# Recognizing the E6 protein of human papillomavirus 69

One tyrosine stood out on the surface of the target, protein E6 of human papillomavirus 69. It projected from a helix and was met by both the first and third helices of a 67-residue minibinder. All structures here were computed, and every verdict on binding was a prediction from a modelled interface, not a measurement.

Target sequence: MFQDPRERPRTIHELCEALNTPLQSLQVQCVYCKKTLEWADVYNFAICDLRIVYRNDSAYGACKKCIIFYSKIIEYRRYTSSVYGATLEARPKRSLCNLLIRCHRCQIPLGPEEKQRIVDEKRRFHEIAGYWKGLCTNCWRPRREATETQV

Starting binder: MKKEKKKIRKKILKELRKNPKDLKEFAKLFKKLEKDEVVLEDGSIFTEEDREEVLESIREIKRILNI

Structure prediction before any mutation:
């Protein structure tokens, strides 16, 4: 479908634009398990702001279950260090709000409030595969089961 | 660092042990891709770096968990 690598959409929103389809109607498969993403997984992939993966000119995303599994494997293999937020800000003297930090379990980008909560609770950020990571609120603390998807 | 890495690995192994069906399912998916992708000339459905990292780690974890 997208045979020219230079013209390939990079994000799920760019893919929707190229296909002239709303996000709610997008049909894309998980690169790992090959199952077609249900709406909840399409939404999760979009909020994770992850790059579309291409195989044989076909566009793939990833379902939440596979993202979490993959993230655990990468943490297992590529963890190198942990630091407190003050250390990150001292070097190169940059505010935490200006650093892209993803959750190492679900890959969602952390908001400023989530980053500050890690600092306030005296937890650390982790260096994994050359990137700084920290658990998002949902992955850090248990929440009520039946309403986990409502925001 | 070395001590903290061991703690993180133990935590991940404990989580994976709780759901052995999920680990076995993913191992089947990745092993099938390894077999198909390694011997096929037309390339990978998956980036080579991602595939290789996941396959190596899954093999190590299966050995440790004896599954």
């Amino acid at each position: 479908m997208f045979q020219d690598p230079r013209e390939r959409p990079r994000t799920i929103h760019e893919l929707c634009e190229a296909l002239n389809t709303p996000l709610q109607s997008l049909q894309v498969q998980c690169v790992y398990c090959k199952k077609t993403l249900e709406w909840a997984d399409v939404y999760n992939f979009a909020i994770c702001d992850l790059r579309i993966v291409y195989r044989n000119d076909s566009a793939y995303g990833a379902c939440k279950k596979c993202i979490i599994f993959y993230s655990k494997i990468i943490e297992y293999r590529r963890y190198t260090s942990s630091v407190y937020g003050a250390t990150l800000e001292a070097r190169p003297k940059r505010s935490l709000c200006n650093l892209l930090i993803r959750c190492h379990r679900c890959q969602i980008p952390l908001g400023p409030e989530e980053k500050q909560r890690i600092v306030d609770e005296k937890r650390r950020f982790h260096e994994i595969a050359g990137y700084w990571k920290g658990l998002c609120t949902n992955c850090w603390r248990p929440r009520r089961e039946a309403t986990e998807t409502q925001v | 660092m070395k001590k903290e890495k061991k703690k993180i690995r133990k935590k991940i192994l404990k989580e994976l042990r709780k759901n052995p069906k999920d680990l076995k399912e993913f191992a089947k998916l990745f092993k099938k891709l390894e077999k198909d992708e390694v011997v096929l000339e037309d390339g990978s459905i998956f980036t080579e770096e991602d595939r290789e990292e996941v396959l190596e780690s899954i093999r190590e974890i299966k050995r440790i968990l004896n599954i």

That tyrosine was the target's Tyr76, surrounded by binder Arg9, Ile12, Leu13, Glu60 and Ile61. The binder's second helix covered target Phe69 and Tyr32, while its acidic residues paired with lysines and arginines nearby. Each candidate was made by mutating the template, the best binder so far.

## The third helix and the loop before it

The first candidate, I45P+R51F+S57T, changed loop residue Ile45 and third-helix Arg51, neither with a steady partner, and Ser57, which grazed target Ile73 and Arg77. Predicted binding was essentially unchanged, and the template stayed. Pro45 and Phe51 both reached target Tyr70, and Thr57 settled against target Ile73, Tyr76 and Arg77, but these added contacts brought no net benefit.

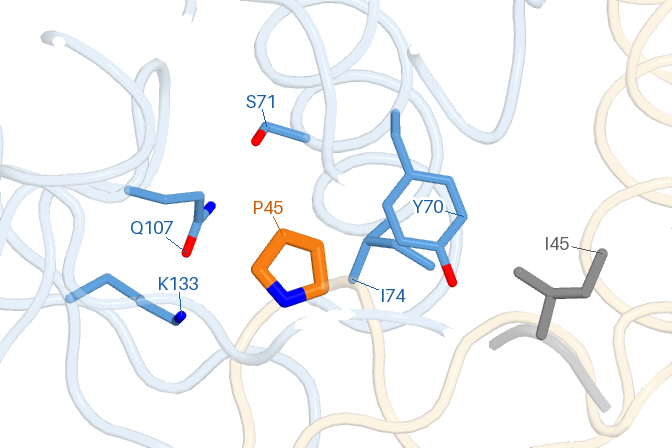
I45P near target Tyr70 and Gln107 (blue), with the old side chain gray, the new one orange and the old binder laid onto the new pose. Each close-up shows one of several predicted models, with close polar atoms joined by dashes; the text goes by what most predictions agree on, which may be fewer bonds.

E37D+S57T paired the same replacement of the lightly engaged Ser57 with a shortening of loop Glu37, which had no lasting contact. The pair was predicted to strengthen binding and became the template. Asp37 formed a salt bridge with target Arg55, Thr57 again met target Ile73, Tyr76 and Arg77, and binder Ile58 reached Ile73. Threonine's extra methyl group plausibly improved the fit, although this candidate could not separate the mutations.

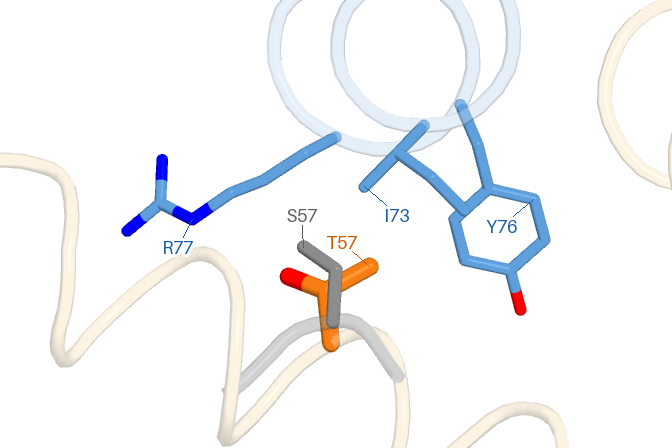
S57T beside target Ile73, Tyr76 and Arg77.

## The first helix and the loop near the target's strand

K5V+K11V+I12W altered the first helix, where Lys5 rested on target Tyr79, Lys11 brushed target Arg105, and Ile12 lay among target Lys72, Glu75 and Tyr76. It was predicted to weaken binding greatly. Val5 kept its partner, and Trp12 hydrogen-bonded to the backbone of target Lys72, but binder Glu4 lost target Tyr79 and Arg124. The bulky indole may have displaced the helix, though the valines, which favor helices less than lysine does, could also have contributed.

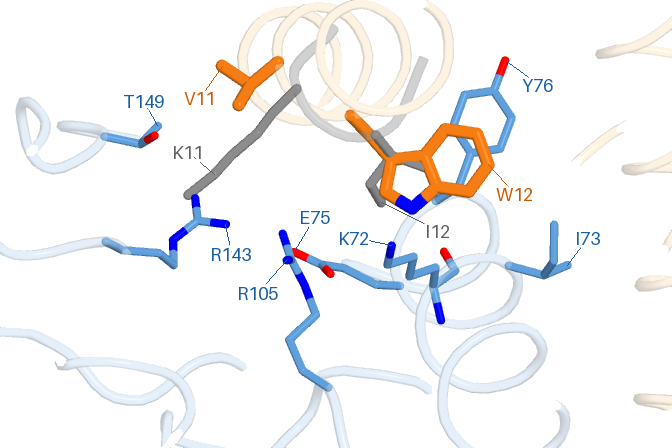
I12W and K11V with target Lys72, Glu75, Tyr76 and Arg105.

In K11H+L40M, both original residues were marginal: Lys11 near target Arg105, and loop Leu40 near target Val53 and Tyr54. The prediction hardly moved, and neither mutation was kept. His11 hydrogen-bonded to Arg105, and Met40 lay against target Leu50 and Val53. Losses elsewhere, including the contact of binder Phe30 with target Tyr32, may have cancelled these gains.

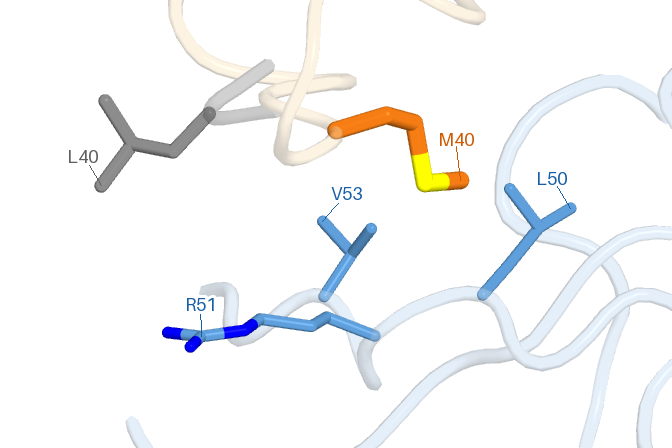
L40M near target Leu50, Arg51 and Val53, with the old binder laid onto the new pose.

The reversion D37E removed the aspartate paired with target Arg55. Binding was predicted to stay about level, so the template retained Asp37. Glu37 only skimmed target Val53, suggesting that the salt bridge was dispensable and that Thr57 had supplied most of the earlier gain. In the first candidate, the accompanying mutations may have masked its effect.

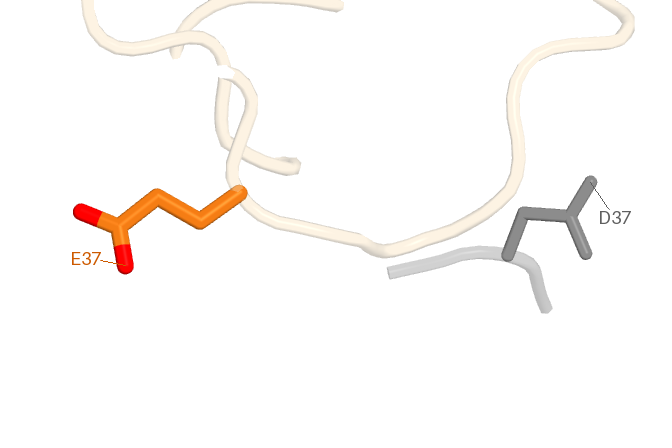
D37E, with the old binder laid onto the new pose and no target residue close enough to draw.

## Along the target helix from Lys65 to Tyr76

D22P replaced a second-helix aspartate that formed a salt bridge with target Lys65. It made little predicted difference and was set aside. Pro22 leaned on target Phe69, apparently an even trade of an ion pair for a nonpolar contact.

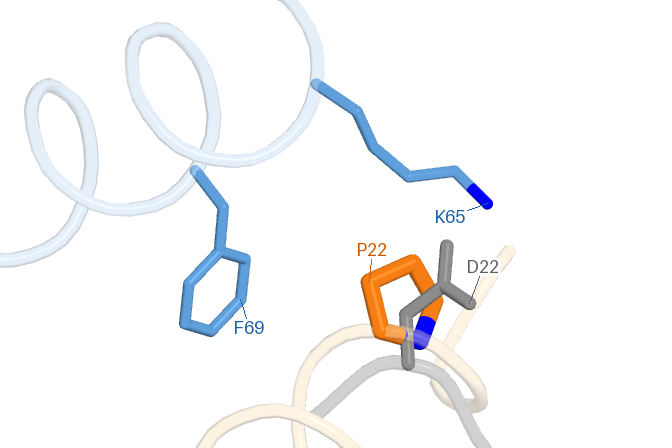
D22P with target Lys65 and Phe69.

K11H+D22W+L33I changed that aspartate again, along with Lys11 at the edge of target Arg105 and loop Leu33 on target Tyr32. This combination was predicted to weaken binding. His11 hydrogen-bonded to Arg105, Ile33 kept Tyr32, and Trp22 spread over target Lys65, Cys66, Phe69 and Val151. Since His11 had been tolerated before, Trp22 or Ile33 seemed the likelier cause, but the contacts did not explain the loss.

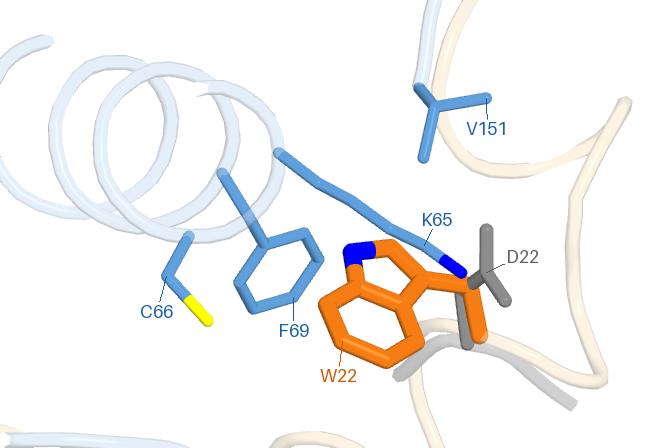
D22W with target Lys65, Cys66, Phe69 and Val151.

I12H+L29Y replaced Ile12, seated against target Lys72, Glu75 and Tyr76, and second-helix Leu29, on target Cys33. A large weakening of binding was predicted. The binder shifted, and although Tyr29 still met Cys33, His12 held only Glu75, with a hydrogen bond. Together with the tryptophan result, this suggested that position 12 suited a compact aliphatic side chain, though neither replacement was tested alone.

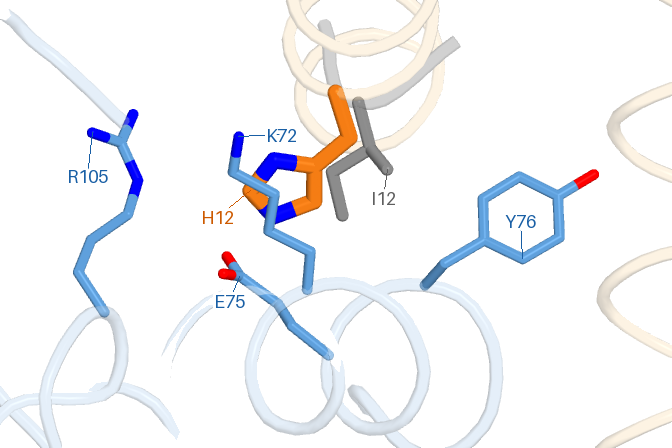
I12H among target Lys72, Glu75, Tyr76 and Arg105.

R9W+E15Q+I45S involved several polar links. Binder Arg9 lay on target Tyr76 and hydrogen-bonded to its backbone, Glu15 paired with target Lys72 and Arg105, and the backbone of Ile45 bonded to target Tyr70. The mutations were predicted to weaken binding severely. The binder could no longer be placed reliably, so no new contacts could be read. Losing the first helix's charged anchors was a plausible but unproven cause.

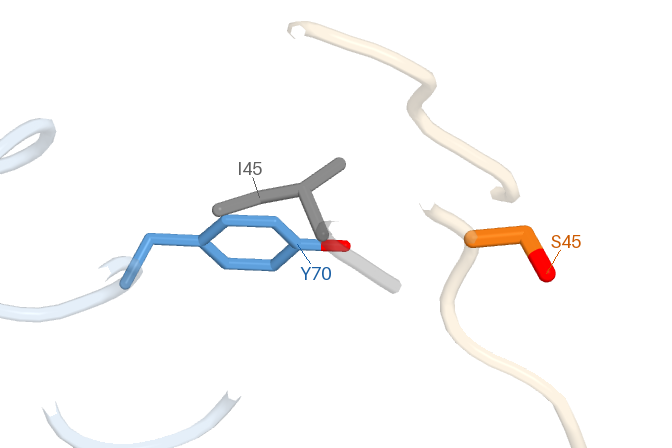
I45S near target Tyr70, with the old binder laid onto the new pose.

## The Cys33 edge and the basic rim

L29I exchanged the leucine on target Cys33 for its isomer. Predicted binding remained much the same, as did the template. Ile29 reached target Tyr32 as well as Cys33, but binder Leu16 lost target Phe69 and binder Ile58 lost target Ile73, perhaps offsetting the addition.

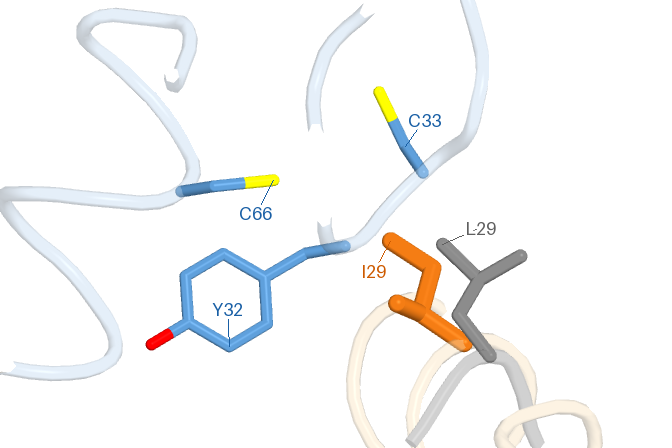
L29I beside target Tyr32, Cys33 and Cys66.

K11Y+D50W put aromatic rings in place of Lys11, loosely beside target Arg105, and loop Asp50, paired with target Arg78. It was predicted neither to strengthen nor to weaken binding appreciably, and was not adopted. Tyr11 lay against target Arg105 and Arg143, and Trp50 against target Arg78 and Ala129. Aromatic rings can pair well with arginine, but binder Glu15 lost its salt bridges, possibly erasing any benefit.

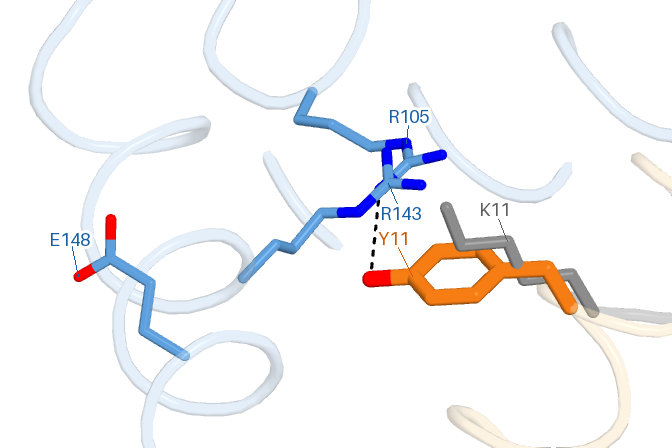
K11Y with target Arg105, Arg143 and Glu148.

K2S+K11R+D42E changed the unengaged Lys2 near the binder's amino terminus, Lys11 by target Arg105, and loop Asp42, salt-bridged to target Arg51. Predicted to strengthen binding slightly, it became the template. Arg11 paired with target Glu75, though close to the like charges of target Arg105 and Arg143. Ser2 and Glu42 made only glancing contacts, while binder Glu41 paired with target Arg10. The new ion pairs may have helped, but no single mutation could be credited.

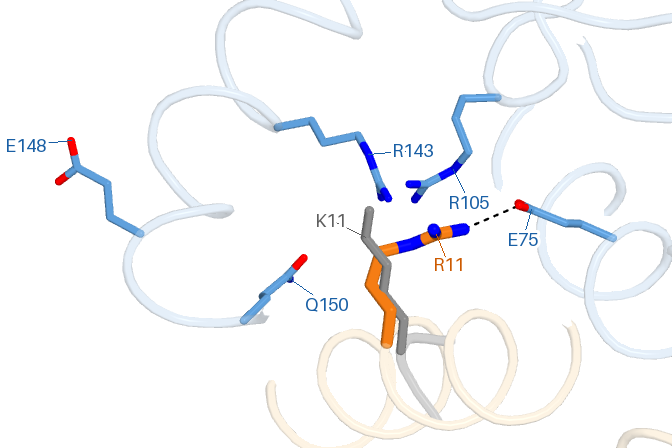
K11R among target Glu75, Arg105, Arg143 and Gln150.

## The nonpolar surface around Tyr32 and Phe69

E42Q+S44M altered loop Glu42, just within reach of target Arg51, and Ser44, which had no regular partner. With no clear change in predicted binding, the template stood. Gln42 hydrogen-bonded to target Tyr131, and Met44 nestled among target Tyr32, Leu50, Ala62 and Ile67. The binder shifted, however, and its Phe30 left Tyr32, so the new packing seemed to come at the expense of the old.

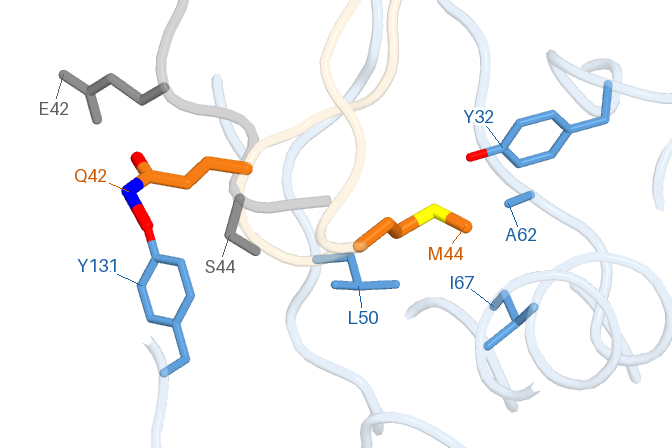
S44M and E42Q with target Tyr32, Leu50, Ala62, Ile67 and Tyr131, the old binder laid onto the new pose.

L23F enlarged a second-helix leucine that rested on target Phe69. This single mutation was predicted to strengthen binding and was carried forward. Phe23 spanned target Phe69 and Ile73, and binder Phe26 also gained Ile73. The ring probably joined neighboring nonpolar contacts into a more continuous patch.

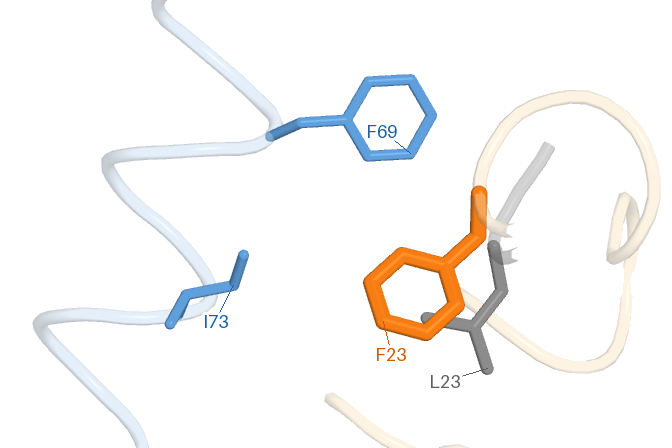
L23F beside target Phe69 and Ile73.

F46L trimmed a loop phenylalanine lying on target Tyr32 and Val53. The predicted effect was negligible, and Phe46 stayed. Leu46 kept both partners, implying that a nonpolar side chain sufficed here without being aromatic.

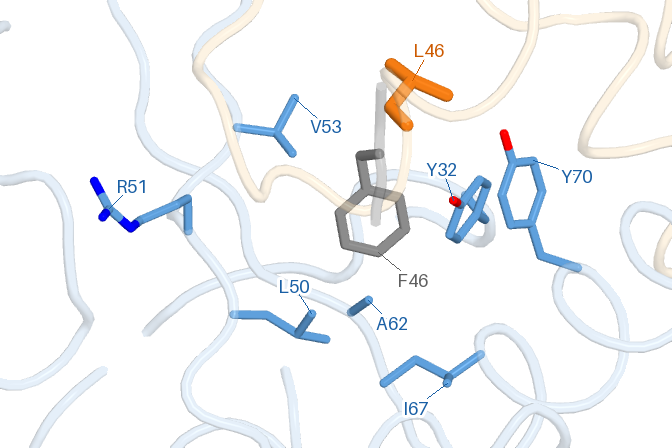
F46L with target Tyr32, Leu50, Val53 and their neighbors.

## The interface as a whole

The best design was the L23F candidate, which carried K2S+K11R+L23F+E37D+D42E+S57T relative to the start. Together, these mutations were predicted to strengthen binding greatly, and the interface was modelled with confidence.

Final binder: MSKEKKKIRKRILKELRKNPKDFKEFAKLFKKLEKDDVVLEEGSIFTEEDREEVLETIREIKRILNI

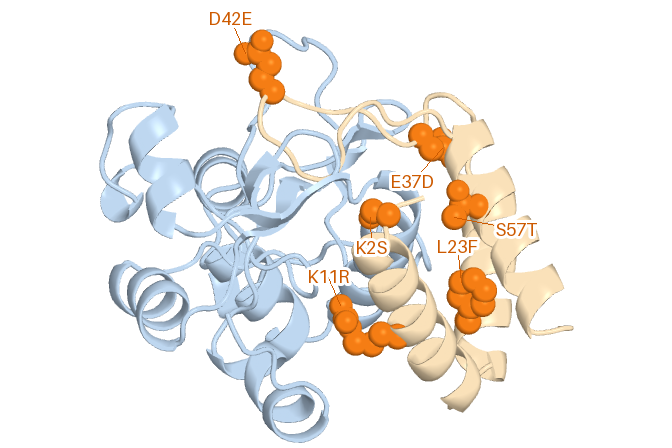
The final complex, with the target pale blue, the binder pale orange and side chains that differ from the start as orange spheres.

The predictions favored a binder that enclosed target Tyr76 and covered the adjoining Ile73, Phe69 and Tyr32 with nonpolar side chains. On the binder, the clearest preference was for phenylalanine over leucine at position 23, followed less directly by threonine over serine at 57 and a compact aliphatic residue at 12. Binder Phe26 and Phe30 extended this surface, while position 46 accepted either phenylalanine or leucine. At the rim, the favored designs kept binder Arg9 on the backbone of target Tyr76 and acidic residues at 4, 15 and 53 facing the target's basic side chains.

The combinations to avoid were those that put a ring at binder position 12, replaced Arg9, Glu15 and Ile45 together, or included both Trp22 and Ile33. Extra loop contacts generally left predicted binding unchanged. The clearer gains came from modestly larger side chains that reached target Ile73 while leaving the surrounding contacts intact.